# A nanobody against a YCII-related domain protein: notes on the interface

The target was a bacterial YCII-related domain-containing protein, and the binder was a nanobody. These notes rest on in silico predictions: a model computed the structures and judged the interfaces, and nothing was measured.

Target sequence: MYIVNLNYIKEVSEVEKHLEEHIKFLEKYYEMGKFICSGRKNPRTGGVILLNAESLSEVEKIILEDPFNINEIAEYEITEFFPTKYNKNFKIFVE

Starting nanobody: EVQLVESGGGLVQAGGSLRLSCVASGITLRNHYLAWYRQPPGNERDWVATIVGDETDYADSVKGRFTVSRDNAKNTLYLQMNSLEPEDTATYYCWDADDNIWGQGTLVTVSS

Here is the predicted structure of the unmutated complex.
């Protein structure tokens, strides 16, 4: 399971230009069952995506499709982790 | 059914003021990423202002003249537009980015 941490490297005005396209990118990967949840950080410095993928290489390929990556709006940090404890309602995403 | 409905547009003389409203139904706007955009005649849609939580941001062209706010009790997004200029003439749209829903727009015409 992967955590993708996005950090904005451009001003809000540049983020706004690409935000609708970024949302469509998120919708695509939710529909594919890859993305589990995503949201904006507080303070508003970027966002977080929680996803399932077969490999780090798949995650990197997914990131290349993000309009925020294509337009140099954000930098990305990828953490792989293995859920060993979780709420029972989260089980459908672990197995 | 989820809807955003803008109102408050119209014809105003340069230097005047208008207040736009965006009323939501079927969703609660509290803590949502909300924005105003505008489309001048024959031009692309431009970002105007954003409110998320207590944070607000403005395009440079409107900063100091426009104020975005939200009334959670009325489930309404506002745009107060002061010191209006002919260049502010556009159709104004509200957007809920969290739900990816746009309003239908309200026309603002600023005459010299």
């Amino acid at each position: 399971m992967y955590i993708v941490n996005l950090n904005y490297i451009k001003e809000v005005s540049e983020v706004e230009k690409h935000l609708e396209e970024h949302i469509k990118f998120l919708e695509k990967y939710y529909e594919m069952g890859k993305f589990i949840c995503s949201g904006r950080k507080n303070p508003r410095t970027g966002g977080v995506i929680l996803l399932n993928a077969e490999s780090l290489s798949e995650v990197e390929k997914i990131i290349l499709e993000d309009p925020f990556n294509i337009n140099e709006i954000a930098e990305y940090e990828i953490t792989e982790f293995f859920p060993t404890k979780y709420n029972k309602n989260f089980k459908i995403f672990v197995e | 059914e989820v809807q955003l409905v803008e109102s408050g547009g119209g014809l105003v003389q340069a230097g005047g003021s208008l207040r736009l409203s965006c009323v939501a139904s079927g969703i609660t706007l509290r803590n949502h990423y909300l924005a105003w955009y505008r489309q001048p005649p024959g031009n692309e849609r431009d970002w105007v202002a954003t409110i998320v939580g207590d944070e607000t941001d403005y395009a440079d062209s409107v900063k100091g003249r426009f104020t975005v706010s939200r009334d959670n009790a009325k489930n309404t997004l506002y745009l107060q537009m002061n010191s209006l200029e002919p260049e502010d003439t556009a159709t104004y749209y509200c957007w809920d980015a969290d739900d990816n829903i746009w309003g239908q727009g309200t026309l603002v015409t600023v005459s010299s």

The starting nanobody covered one face of a target helix, from Val12 through Glu16 and Leu19 to Ile23, along with two basic residues beyond it, Arg40 and Arg44. This surface mixes greasy side chains with acidic and basic ones. In the starting model, binder Tyr33 in CDR1 lay against Glu16, Leu19 and both arginines, while Trp95 in CDR3 covered Leu19, Glu20 and Ile23. Binder Asp57 in CDR2 paired with Arg44, and Asp98 in CDR3 with Arg40.

## CDR1 and CDR3 over the helix

The first design carried p.His32Lys + p.Tyr33Phe + p.Trp95Lys, two mutations in CDR1 and one in CDR3. Once they were introduced, the predicted interaction with the target weakened, and the starting nanobody remained the best design so far. Tyr33 had hydrogen-bonded to Glu16 and Arg44, and Trp95 had covered Leu19, Glu20 and Ile23; His32 had only brushed Arg40. The model could not place the new side chains reliably. Lys32 may have been repelled by Arg40, but the three mutations were not separated.

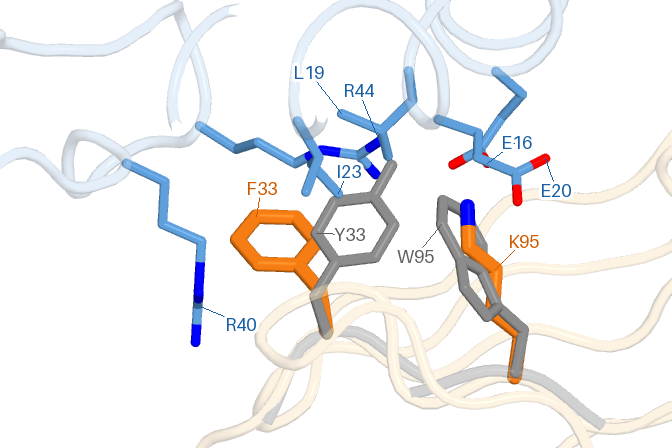
Close-up of p.Tyr33Phe and p.Trp95Lys laid onto the earlier pose, with the old side chains gray, the new ones orange and target residues Glu16, Leu19, Glu20, Ile23, Arg40 and Arg44 blue. Here and below, any dashes link polar atoms that lie close in one sampled model; the discussion ignores those that don't recur across predictions.

The next design combined p.Glu55Tyr in CDR2 with p.Ala97Ile + p.Asp98Gly in CDR3. Following these mutations, the complex was predicted to be less stable, so the starting nanobody was kept. Asp98 had formed a salt bridge with target Arg40, and glycine has no side chain to replace it, which may explain part of the loss. Glu55 and Ala97 had made only slight contact, near Arg44 and near Leu19 and Ile23. The share of each mutation is unknown.

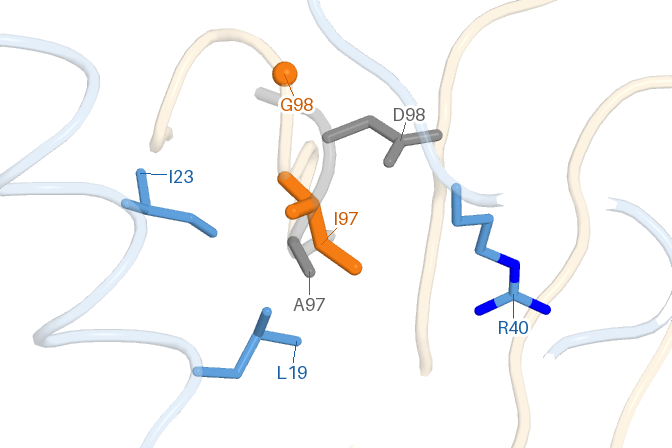
Close-up of p.Ala97Ile and p.Asp98Gly with target residues Leu19, Ile23 and Arg40.

A single mutation, p.Tyr33Ser, came next in CDR1. The predicted binding call against the target was a loss, and the starting nanobody still stood. Tyr33 had packed on Glu16, Leu19, Arg40 and Arg44 while hydrogen-bonding to Glu16 and Arg44. Serine keeps a hydroxyl but has no ring, so the missing bulk is a likely reason. No dependable contacts were modelled for it.

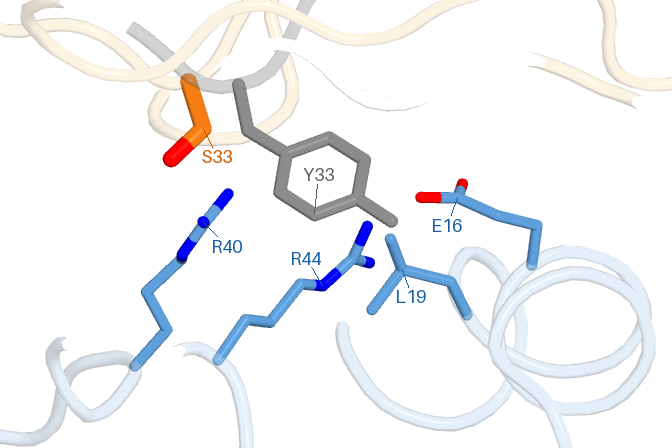
Close-up of p.Tyr33Ser with target residues Glu16, Leu19, Arg40 and Arg44.

## Position 33 and its surroundings

This design joined p.Tyr33Phe in CDR1, p.Asp57Asn in CDR2 and p.Trp95Lys in CDR3. In the mutant, target binding was predicted to be enhanced, and all three mutations were carried forward. The binder shifted on the target. Phe33 now packed among Tyr8, Val12, Val15, Glu16, Leu19 and Arg44. Asn57 gave up the salt bridge to Arg44 for hydrogen bonds to Glu11 and Ser13, and Lys95 paired with Glu16, a sensible match of opposite charges. Phe33 and Lys95 had also appeared in the first, weaker design, there beside Lys32 and without Asn57, so neither can be credited alone.

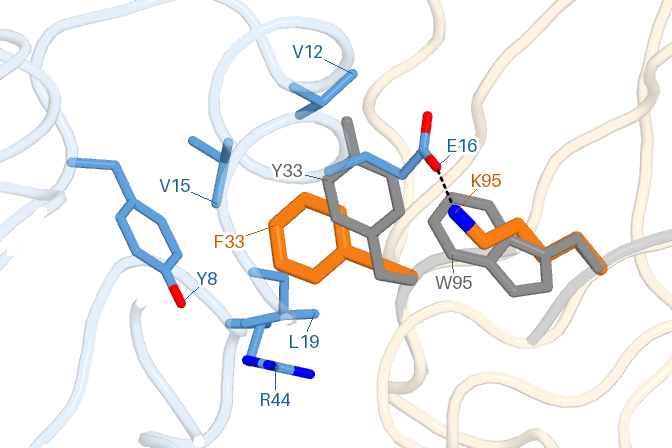
Close-up of p.Tyr33Phe and p.Trp95Lys, with the old binder laid onto the new pose, and target residues Tyr8, Val12, Val15, Glu16, Leu19 and Arg44.

The CDR1 mutation p.Phe33Tyr was then tested alone. Once it was introduced, the predicted interaction weakened greatly, and Phe33 was retained. Phenylalanine had been packed against a largely nonpolar group that included Val12, Val15 and Leu19. Tyrosine adds only a hydroxyl, and that polar group may be poorly tolerated there in the shifted pose. The model offered no reliable placement for it.

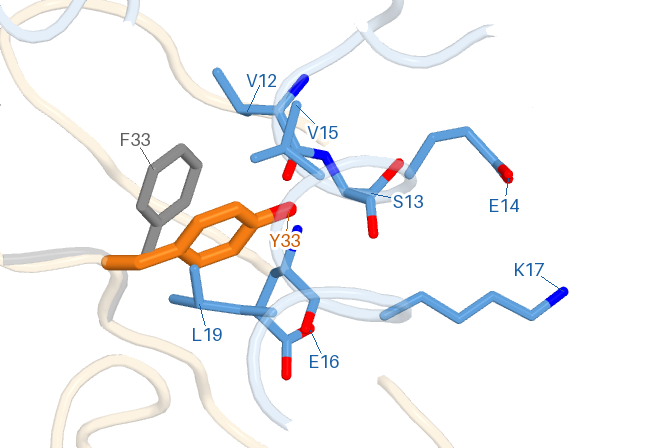
Close-up of p.Phe33Tyr laid onto the earlier pose, with target residues Val12, Ser13, Glu14, Val15, Glu16, Lys17 and Leu19.

Two CDR1 mutations followed together, p.Asn31Ser + p.Phe33Trp. The complex was predicted to be far less stable after them, and the best design so far was unchanged. Asn31 had hydrogen-bonded to target Asn42, and its backbone to Arg44; Phe33 had filled the space around Val12, Val15 and Leu19. Tryptophan is aromatic too, but larger, and may not have fitted. Because Asn31 changed as well, the cause remains open.

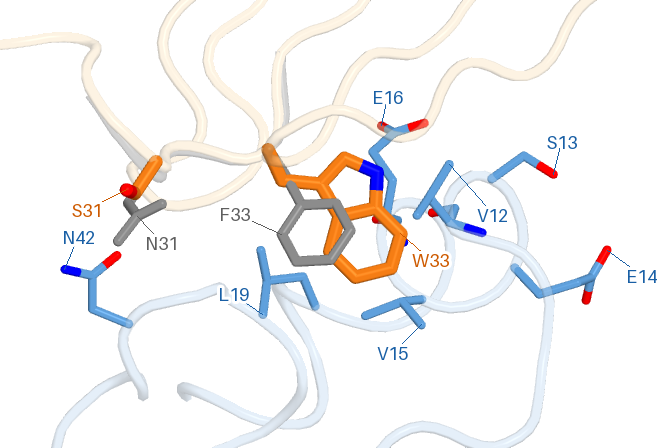
Close-up of p.Phe33Trp and p.Asn31Ser laid onto the earlier pose, with target residues Val12, Ser13, Glu14, Val15, Glu16, Leu19 and Asn42.

## CDR2 at the start of the helix

In CDR2, p.Thr50Val was tested alone. The predicted binding call was a gain, and Val50 joined the best design so far. Threonine and valine are similar in size, and both packed on target Val12, Ser13 and Glu16. Since the listed contacts did not change, they do not explain the gain; valine's less polar side chain may simply suit the place beside Val12 better.

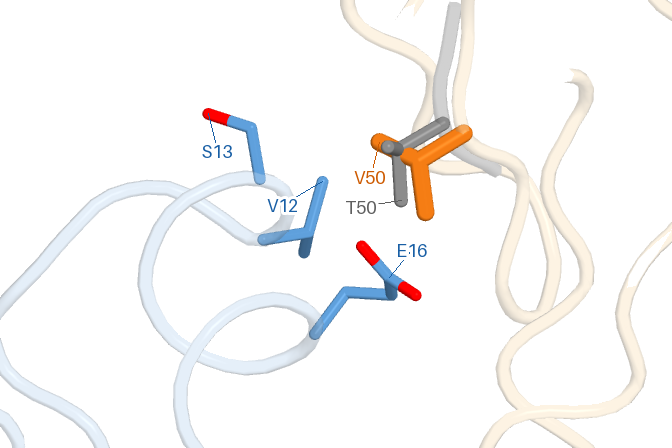
Close-up of p.Thr50Val with target residues Val12, Ser13 and Glu16.

Next came p.Phe33Tyr + p.Asn57Met, in CDR1 and CDR2. In this mutant, predicted target binding was greatly diminished, and neither mutation was kept. Asn57 had hydrogen-bonded to Glu11 and Ser13, which methionine's side chain is poorly suited to do. Yet p.Phe33Tyr had already brought a large predicted loss alone, so the effect of Met57 cannot be read from this design.

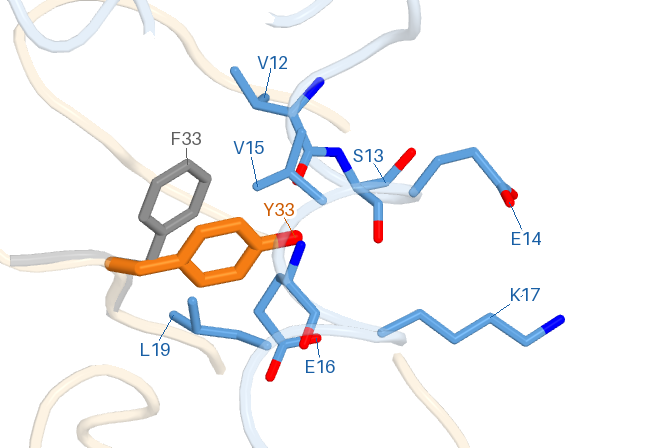
Close-up of p.Phe33Tyr laid onto the earlier pose, with target residues Val12, Ser13, Glu14, Val15, Glu16, Lys17 and Leu19.

## CDR1 and CDR3 around Glu16

CDR1 was changed again with p.Asn31Gln + p.Phe33Glu. Once both were introduced, the predicted interaction became much weaker, and Asn31 and Phe33 stayed. The Asn31 backbone had hydrogen-bonded to Arg44, while Phe33 had packed by Val12, Val15, Glu16 and Leu19. A negative side chain at position 33 would probably be unwelcome among nonpolar residues and beside Glu16, though the part played by Gln31 is unresolved.

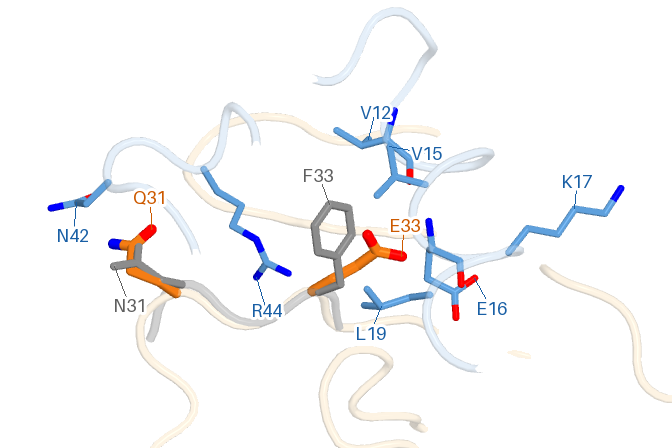
Close-up of p.Phe33Glu and p.Asn31Gln laid onto the earlier pose, with target residues Val12, Val15, Glu16, Lys17, Leu19, Asn42 and Arg44.

In CDR3, p.Ala97Ser was made by itself. Following it, the complex was predicted to be more stable, and Ser97 was carried forward. Alanine had packed on Glu16; serine hydrogen-bonded to it, a plausible benefit beside an acidic residue. The gain came despite losses elsewhere in the model, including the salt bridges from Lys95 to Glu16 and from Asp98 to Arg40.

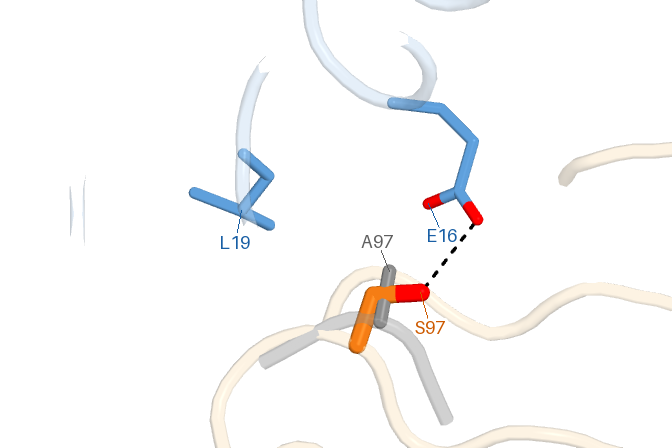
Close-up of p.Ala97Ser with target residues Glu16 and Leu19.

## Charged partners and the edges of the site

The next design paired p.Val52Ala in CDR2 with p.Asp98Asn in CDR3. The predicted binding call was a large loss, and both original residues remained. Val52 had packed on Val12 and Arg44, and Asp98 had by then formed a salt bridge with Arg44. Asparagine is neutral and cannot keep that charge pairing, while alanine offers less surface. Either change might account for the result.

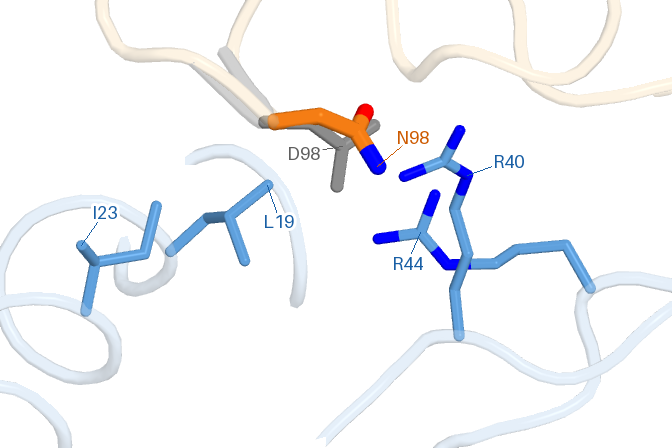
Close-up of p.Asp98Asn laid onto the earlier pose, with target residues Leu19, Ile23, Arg40 and Arg44.

A lone CDR3 mutation, p.Lys95Glu, reversed a charge. In the mutant, target binding was predicted to be greatly diminished, and Lys95 was kept. The lysine had come to pair with target Glu20. Glutamate would put like charges together there, with Glu16 also nearby, so repulsion is the likely reason.

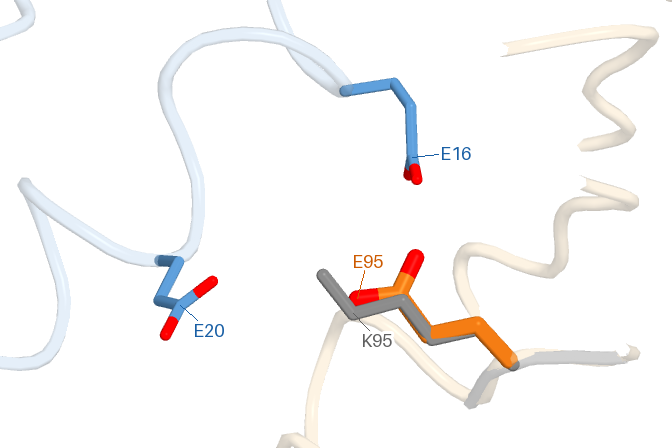
Close-up of p.Lys95Glu laid onto the earlier pose, with target residues Glu16 and Glu20.

Then p.Arg30Ser in CDR1 was combined with p.Asn100Val in CDR3. Once they were introduced, the predicted interaction strengthened, and both joined the best design so far. Arg30 had made only a glancing contact with Arg40, and Ser30 made no lasting one. Val100 packed on Glu20 as Asn100 had. Removing a positive charge near Arg40 may have helped, but the contacts do not settle which mutation mattered.

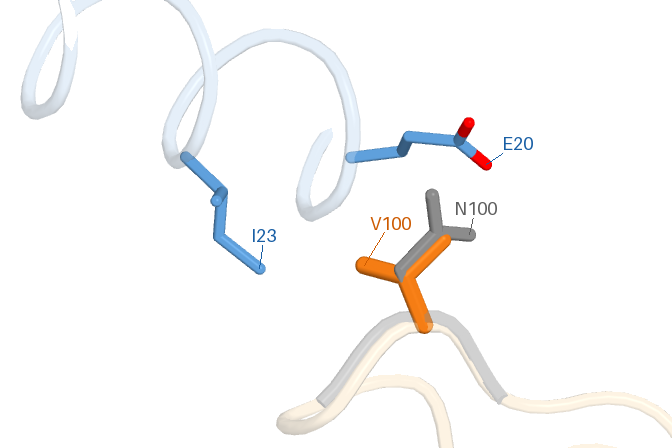
Close-up of p.Asn100Val with target residues Glu20 and Ile23.

Another design carried p.Glu55Phe + p.Asn57Leu in CDR2 and p.Ser97Met in CDR3. Following these mutations, the complex was predicted to be far less stable, and none was retained. Asn57 had hydrogen-bonded to Glu11 and Ser13, and Ser97 to Glu16; Glu55 had packed on Val12. Leucine and methionine could not be expected to replace those polar contacts, though the loss cannot be divided among the three.

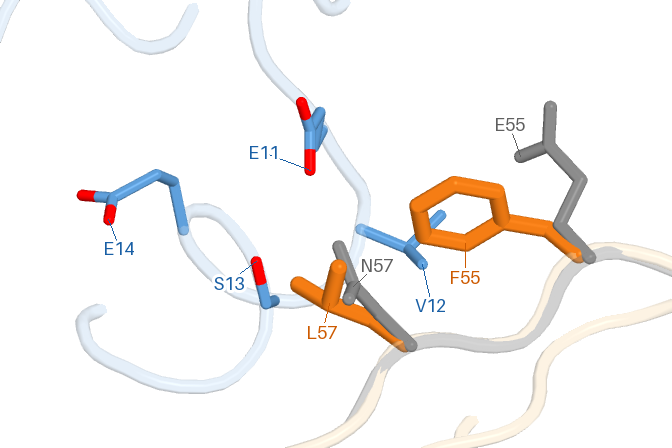
Close-up of p.Asn57Leu and p.Glu55Phe laid onto the earlier pose, with target residues Glu11, Val12, Ser13 and Glu14.

In CDR1, p.His32Asp was tested alone. The predicted binding call was a large loss, and His32 remained. Histidine had both hydrogen-bonded to and packed on target Arg40. An acidic residue might have been expected to suit an arginine, so charge does not explain this result, and neither do the contacts.

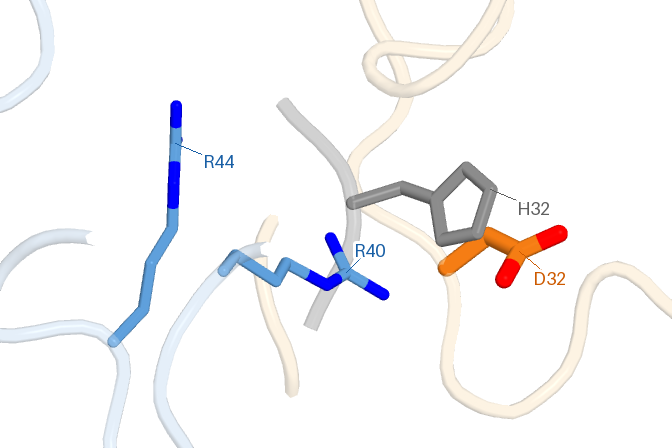
Close-up of p.His32Asp with target residues Arg40 and Arg44.

Position 33 was changed once more, by p.Phe33Gly. In this mutant, predicted target binding was greatly diminished, and Phe33 stayed. Glycine has no side chain to pack against Tyr8, Val12, Val15, Glu16, Leu19 and Arg44, and losing the aromatic ring is the probable cause.

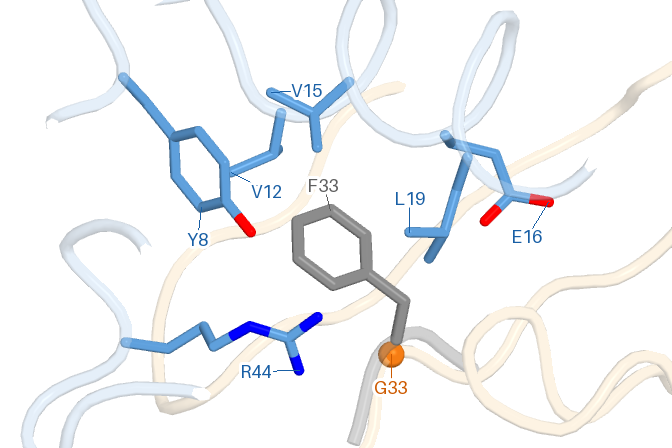
Close-up of p.Phe33Gly laid onto the earlier pose, with target residues Tyr8, Val12, Val15, Glu16, Leu19 and Arg44.

## The resulting complex

The overall best design combined p.Arg30Ser + p.Tyr33Phe + p.Thr50Val + p.Asp57Asn + p.Trp95Lys + p.Ala97Ser + p.Asn100Val. It was predicted to bind far better than the starting nanobody, with a confidently modelled interface.

Final nanobody: EVQLVESGGGLVQAGGSLRLSCVASGITLSNHFLAWYRQPPGNERDWVAVIVGDETNYADSVKGRFTVSRDNAKNTLYLQMNSLEPEDTATYYCKDSDDVIWGQGTLVTVSS

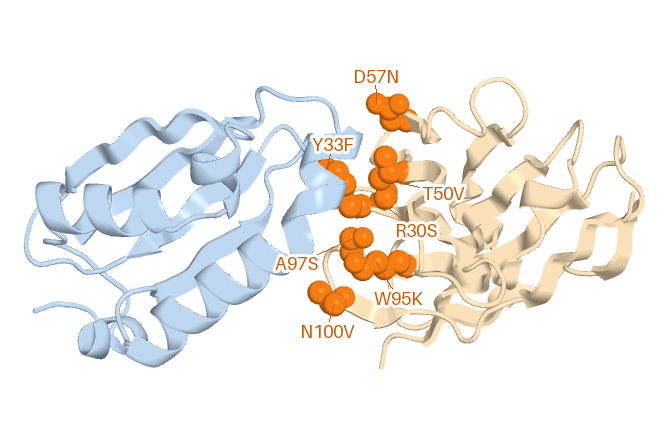
The whole final complex, with the target pale blue, the binder pale orange and the side chains that differ from the start shown as orange spheres.

## What this target wants from a binder

The predictions favor a phenylalanine at binder position 33, set among target Tyr8, Val12, Val15 and Leu19. In the shifted pose, tyrosine and glycine each failed alone; tryptophan and glutamate failed alongside changes at Asn31. Nearby, position 50 favors a small nonpolar side chain, with valine preferred over threonine.

Around the acidic residues, position 95 favors a positive charge over a negative one, and position 97 favors a small serine that can hydrogen-bond to Glu16. Lysine at 95 arrived with other mutations, however, so its own advantage over tryptophan is unproven. Asparagine at 57 suits Glu11 and Ser13 in the model, but its benefit was never isolated either.

Toward the arginines, the predictions favor keeping His32 by Arg40 and Asp98 by Arg44. The case for His32 is firmer against aspartate, which was tested alone, than against lysine, and replacements for Asp98 were tested only in combinations. What the predictions advise against is a polar, charged or missing side chain at position 33 in this pose, and an acidic one at position 95.